A tyrosine on one of the target's helices marks this site, with a glutamate a turn further along and a strand carrying another glutamate close by. The target is UDP-N-acetylmuramoylalanine--D-glutamate ligase from Alicyclobacillus, possibly just one domain of it, and the binder is a nanobody. Every structure and outcome here is a computed estimate, and none has been measured.

Target sequence: MYGGFILLEVCDANPAATSELYGLENEYPGLSVMENSCMSECELCAARPYVFLNGELLAASPVEDLMLLIRSRLNQLFADDTETSM

Starting nanobody: QVQLVESGGGSVQAGGSLRLSCAASGNFSSLKIMGWFRQAPGKEREGVAALRLKHEVPYYADSVKGRFTVSLDNAKNTVYLQMNSLKPEDTALYYCAATTLSYGGGRFDDAYYDYWGQGTQVTVSA

Numbering runs sequentially along each chain, without an antibody scheme. The nanobody's CDR2 lies against the target's helix around Y22, E25 and N26, while CDR3 follows the target's strand from S32 to E35. Each design is made from, and compared with, the best so far, called the incumbent.

Would Y59W make the binder better?

Result: Probably not; it looks worse. In CDR2, Y59 rests against the target's E25 and N26 and hydrogen-bonds to E25 and the backbone of Y22. With tryptophan, the binder cannot be placed reliably. The larger ring lacks a hydroxyl and may be unable to reproduce those bonds.

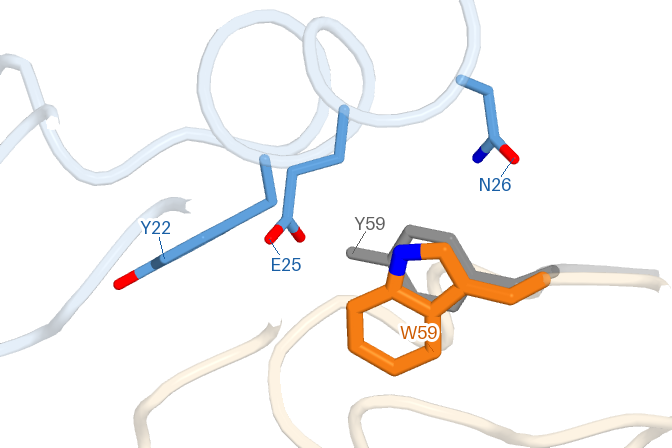
Y59W beside target Y22, E25 and N26, with the old side chain gray, the new one orange and target residues blue. The close-ups each come from a single predicted structure, whose polar contacts are dashed; the discussion ignores those that don't recur across predictions.

Is S102G harmful or helpful?

Result: Helpful, apparently, and by a large predicted margin. The CDR3 serine touches the target's E35 and hydrogen-bonds to its backbone; glycine bonds to it backbone to backbone. The binder's K54 gives up its salt bridge to E35, but K32 in CDR1 now lies against E35, forms a salt bridge with target D12 and hydrogen-bonds to target S37. Removing the side chain may let K32 settle in. This design becomes the incumbent.

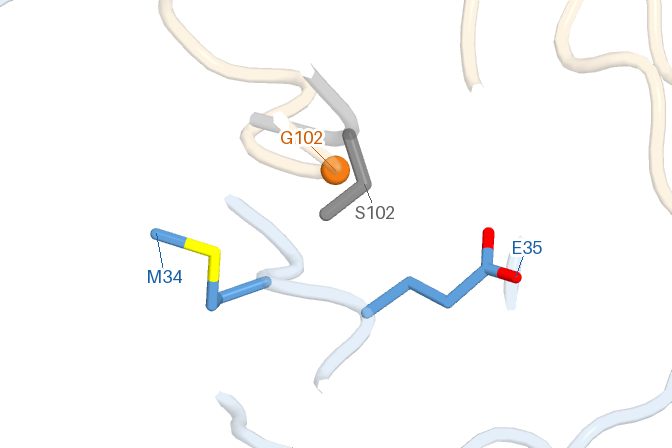
S102G beside target M34 and E35.

Is predicted binding increased, decreased or unchanged by Y103G?

Result: Greatly decreased. The ring of Y103 in CDR3 covers the target's L7, S32 and M34, with a hydrogen bond to S32. Glycine only grazes the strand. The binder's G104 and G105 gain backbone bonds to target E25, but these seem a poor exchange for burying a nonpolar patch.

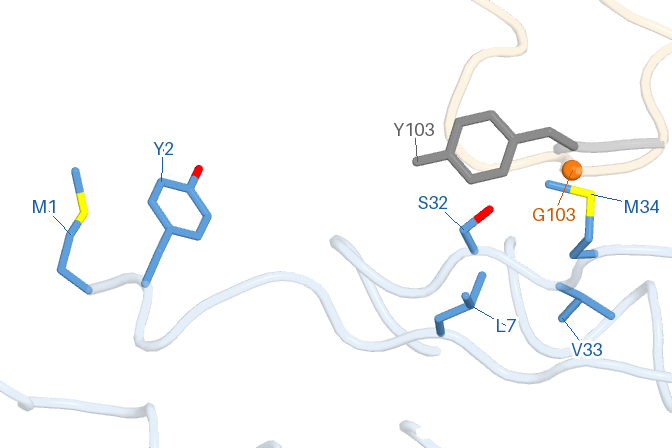
Y103G near target L7, S32, V33 and M34.

What do V57Y and R107Y together do to predicted affinity?

Result: They lower it sharply. Tyrosine at CDR2 position 57 meets the target's S19 and Y22 just as valine does. In CDR3, R107 loses its salt bridge to target E25, and its replacement finds no lasting contact. The missing charge is a plausible cause, though neither substitution is tested alone.

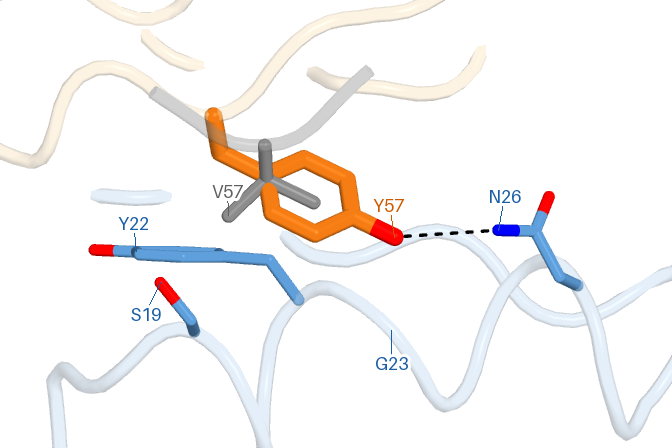
V57Y near target S19, Y22, G23 and N26.

Would Y103I improve the binder?

Result: Probably not; it looks far worse. Isoleucine keeps the contact with target M34 but loses L7 and S32, and the binder's L101 comes away from M34. Being hydrophobic is apparently not enough here, and the ring's reach may matter.

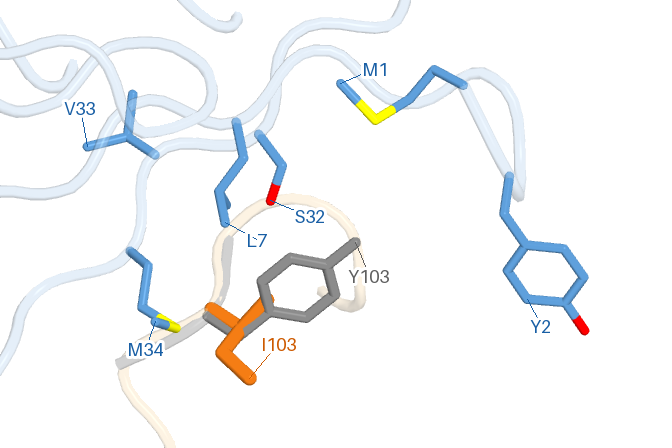
Y103I near target L7, S32 and M34.

Does G105R harm or help?

Result: It is predicted to harm, badly. This CDR3 glycine only brushes the target's E25 and S32. Arginine lies against target F5 and S32 and makes a backbone hydrogen bond to S32, but the binder's Y103 loses target L7 and its L101 loses M34. The new contacts may come at the price of shifting the loop.

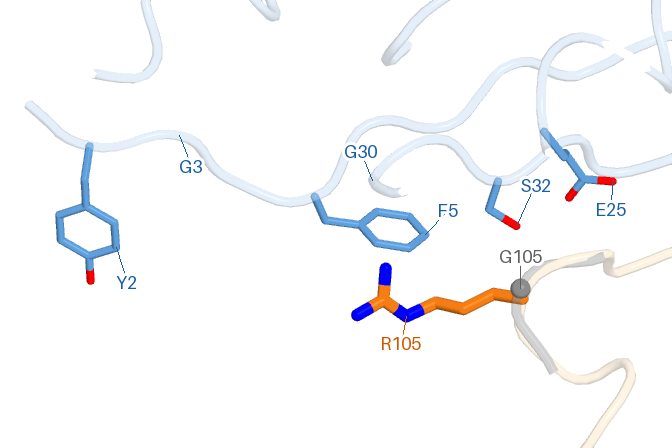
G105R near target F5, E25 and S32.

Do G102D and D109E increase predicted binding, decrease it or leave it unchanged?

Result: They decrease it greatly. G102 pairs with the backbone of target E35, while D109, further along CDR3, has no stable contact. After both substitutions, no dependable binding arrangement emerges. An aspartate beside E35 could be repelled, but the two effects cannot be separated.

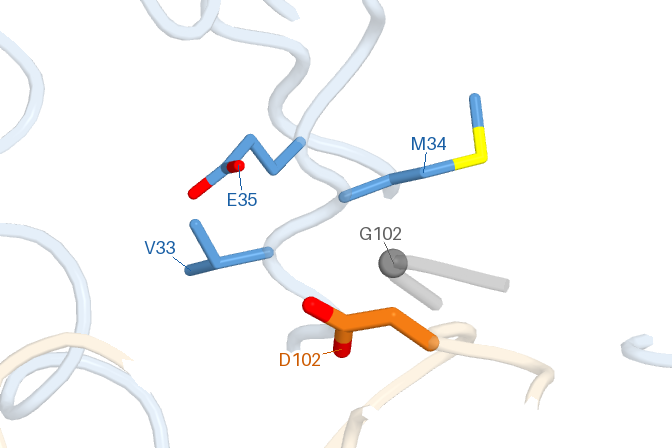
G102D beside target V33, M34 and E35.

How does Y59W with G104Y affect expected affinity?

Result: It lowers it a great deal, and the binder's placement becomes uncertain. Y59W already does harm alone. G104 makes a backbone hydrogen bond with the backbone of target V33, and a bulky ring so near the strand may add to the damage.

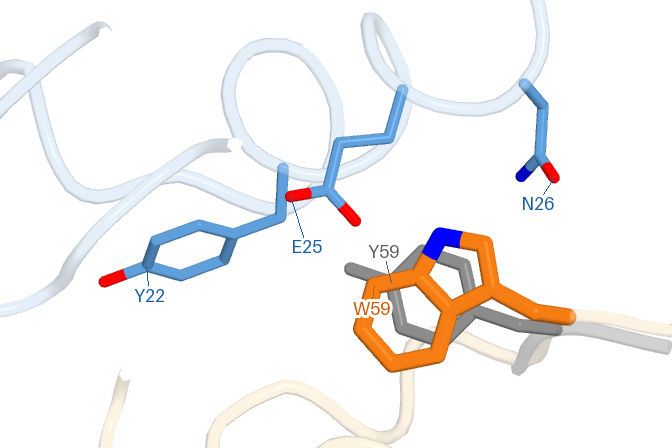
Y59W beside target Y22, E25 and N26.

Would R52I make a better binder?

Result: Probably not; it looks much worse. In the incumbent, R52 of CDR2 lies against the target's Y22, forms salt bridges with E25 and E35, and hydrogen-bonds to the backbone of V33, tying helix and strand together. Isoleucine can supply neither the charge nor the side-chain hydrogen bond, and no convincing complex is predicted.

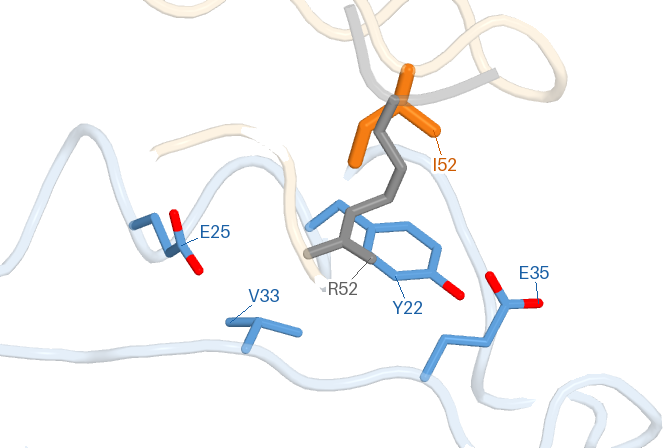
R52I among target Y22, E25, V33 and E35.

Is K54Y harmful or helpful?

Result: Neither, apparently. At this CDR2 position, both lysine and tyrosine hydrogen-bond to the backbone of target D12 and touch D12, Y22 and E35. The matching contacts suggest that a positive charge is dispensable here. The incumbent keeps its lysine.

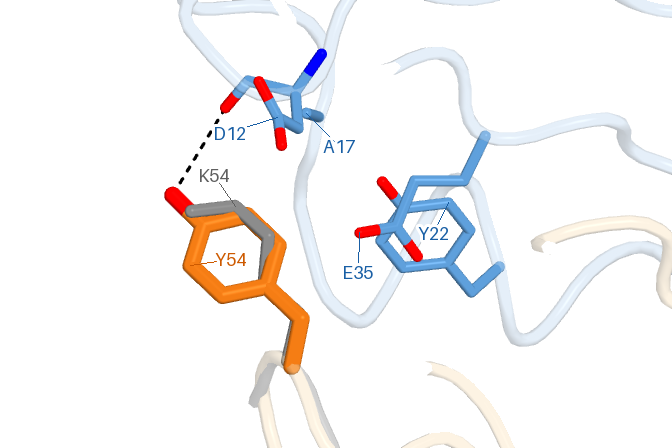
K54Y near target D12, A17, Y22 and E35.

How would you classify predicted binding after R52A: increased, decreased or unchanged?

Result: Decreased, by a wide margin. Alanine is too short to span the target's E25 and E35, and again the binder has no reliable placement. With small and bulky nonpolar replacements both faring poorly, arginine's charge and hydrogen bonding look like the important features.

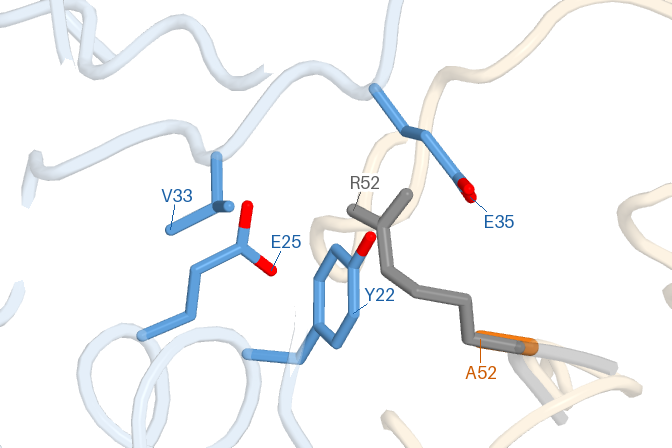
R52A among target Y22, E25, V33 and E35.

What do G102S and D109N do to modelled affinity?

Result: They lower it steeply. Position 109 makes no steady contact as either residue. Serine at 102 restores the earlier arrangement: the binder's K54 regains its salt bridge to target E35, while K32 loses its contacts with target D12 and S37 and its close fit against E35. That reversal points toward the serine.

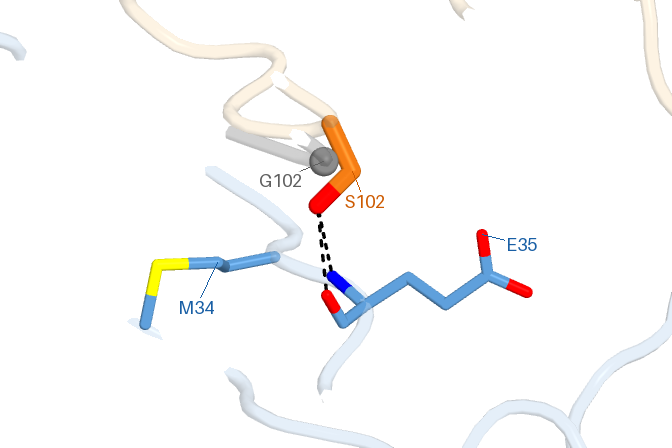
G102S beside target M34 and E35.

Would G102S with Y103S make the binder better?

Result: Probably not; it looks worse. The binder's K32 suffers the same losses. Serine at 103 still hydrogen-bonds to target S32 and touches M34, but no longer reaches L7. The binder's G104 and G105 gain backbone bonds to target E25, though the contacts do not explain why this drop is milder than for Y103G, which gains them too.

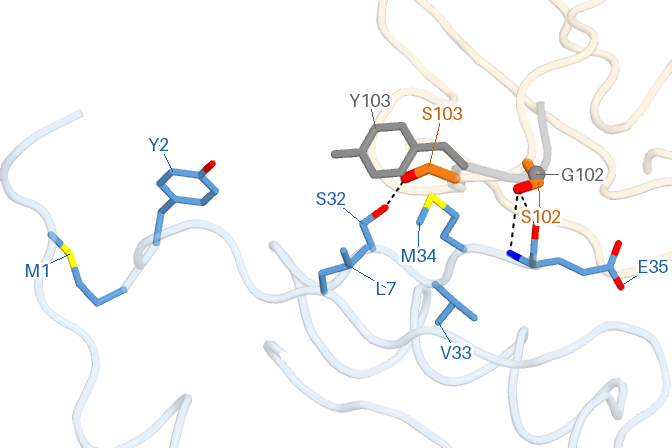
G102S and Y103S near target L7, S32, M34 and E35.

Is the pair R52G and G102Y harmful or helpful?

Result: Harmful, apparently. Glycine at 52 gives up all of the arginine's contacts. Tyrosine at 102 keeps the backbone pairing with target E35, lies against Y22, V33 and E35, and hydrogen-bonds to E25. It may partly fill the arginine's place, which would explain a smaller predicted loss than with R52I or R52A.

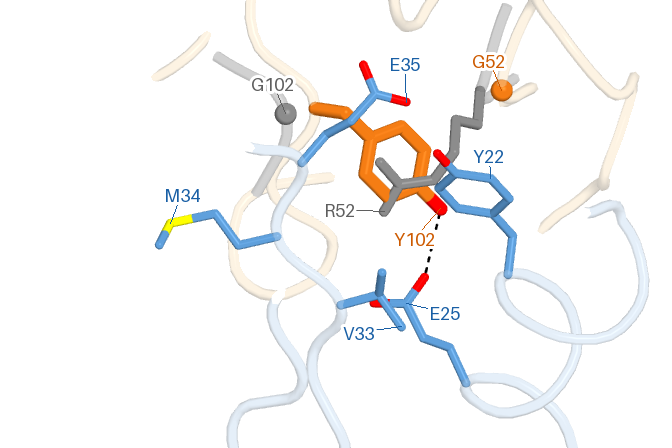
R52G and G102Y among target Y22, E25, V33 and E35.

With G102M and G104H, is computed binding increased, decreased or unchanged?

Result: Strongly decreased. These glycines pair with the target's backbone at E35 and V33, respectively. With large side chains at both, the complex cannot be modelled with confidence. Crowding along the strand is a reasonable guess, though either substitution could be responsible.

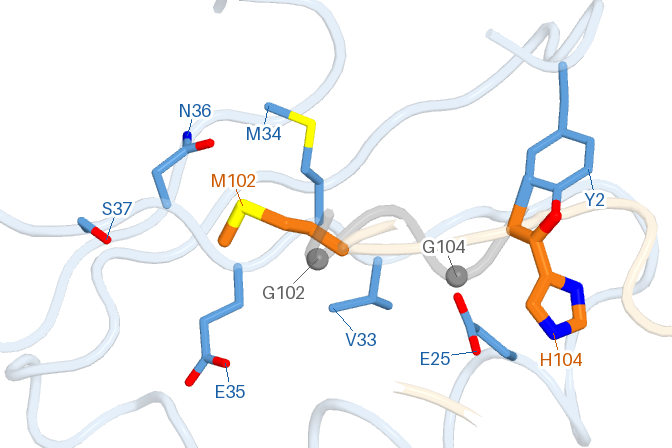
G102M and G104H near target V33, M34, E35 and N36.

What do H55T and A111E do to predicted affinity?

Result: They raise it. In CDR2, H55 hydrogen-bonds to the backbone of target A17 and touches T18, S19 and Y22; threonine keeps only Y22. Position 111 in CDR3 has no lasting contact before or after, and the binder's Y103 loses its hydrogen bond to target S32. These contacts do not explain the gain, and neither substitution can be credited alone. Both join S102G in the new incumbent.

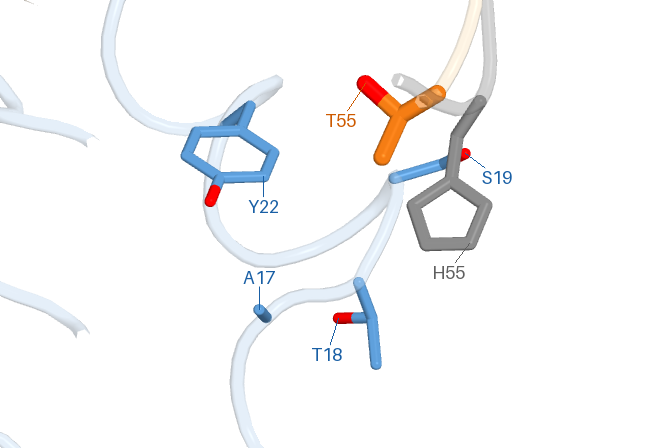
H55T near target A17, T18, S19 and Y22.

Would E56G with Y103D improve the binder?

Result: Probably not; it looks worse. Position 56 in CDR2 stays off the target either way. Aspartate at 103 still touches target M34, but loses L7 and S32 and brings a negative charge close to E25. Lost packing and repulsion may both contribute, although the aspartate is not tested separately.

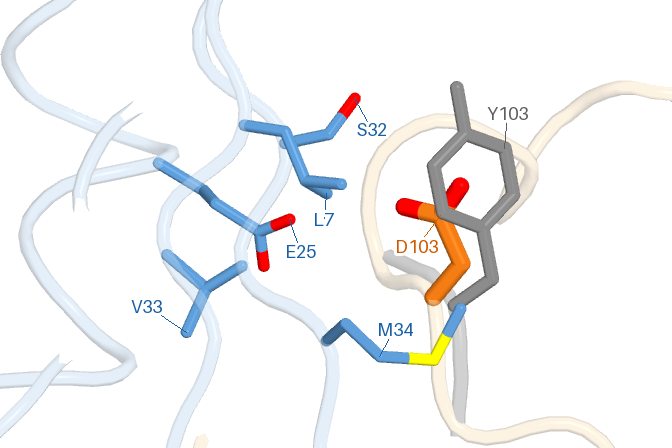
Y103D near target L7, E25, S32 and M34.

Is G102S on its own harmful or helpful?

Result: Very harmful, apparently. Serine again touches target E35, and the binder's K32 again loses its D12 salt bridge, its S37 hydrogen bond and its fit against E35. With nothing else changed, the predicted loss can be assigned to this substitution.

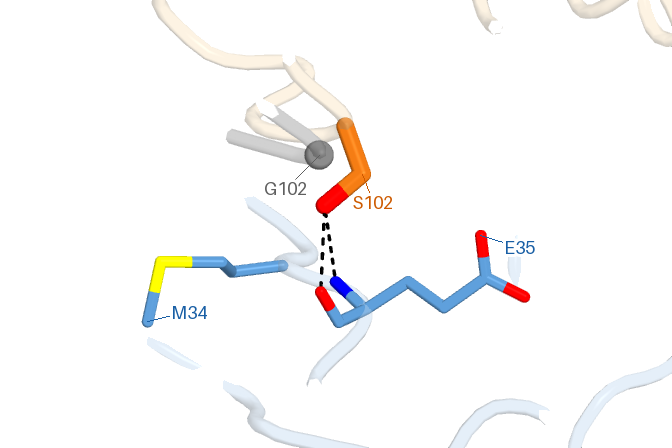
G102S beside target M34 and E35.

Does Y103V leave predicted binding increased, decreased or unchanged?

Result: Greatly decreased. Like isoleucine, valine holds on to target M34 but loses L7 and S32, and the binder's L101 leaves M34. The incumbent's tyrosine no longer hydrogen-bonds to S32, so its advantage probably lies in the surface its ring covers.

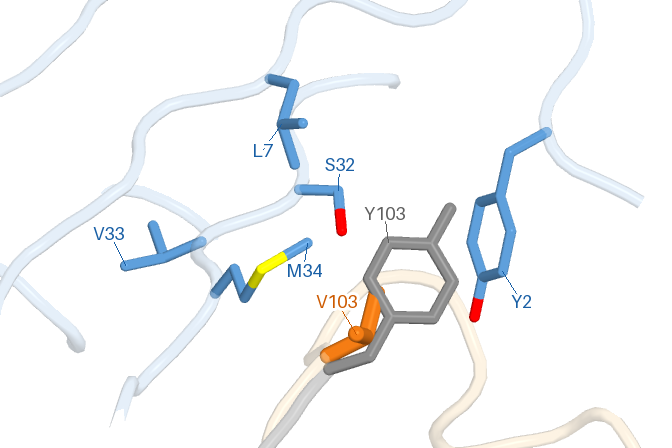
Y103V near target L7, S32, V33 and M34.

The best design overall carries H55T, S102G and A111E. It is predicted to bind far better than the start, and its modelled interface is moderately confident.

Final nanobody: QVQLVESGGGSVQAGGSLRLSCAASGNFSSLKIMGWFRQAPGKEREGVAALRLKTEVPYYADSVKGRFTVSLDNAKNTVYLQMNSLKPEDTALYYCAATTLGYGGGRFDDEYYDYWGQGTQVTVSA

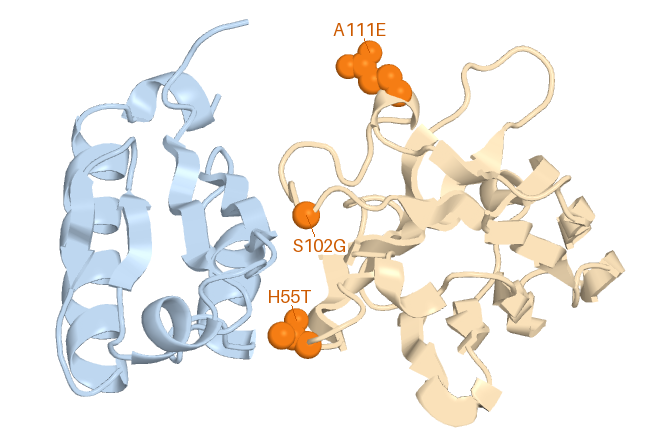
The final complex, with the target pale blue, the binder pale orange and side chains that differ from the start as orange spheres.

For this target, the predictions favor a binder that grips helix and strand together. On the binder, they favor arginine at 52 between the target's E25 and E35, tyrosine at 59 against E25 and N26, and tyrosine at 103 across L7, S32 and M34. Glycine at 102 pairs with the strand and appears to let the binder's K32 reach target D12 and S37. Glycine is also preferred to arginine at 105. Keeping G104 and R107 looks prudent, though that evidence comes only from paired substitutions. Position 54 accepts lysine or tyrosine, and T55 and E111 are favored as a pair.

The predictions weigh against removing the charge at 52, putting tryptophan at 59, shrinking the side chain at 103, adding bulk to the strand-facing glycines and placing acidic residues beside the target's glutamates.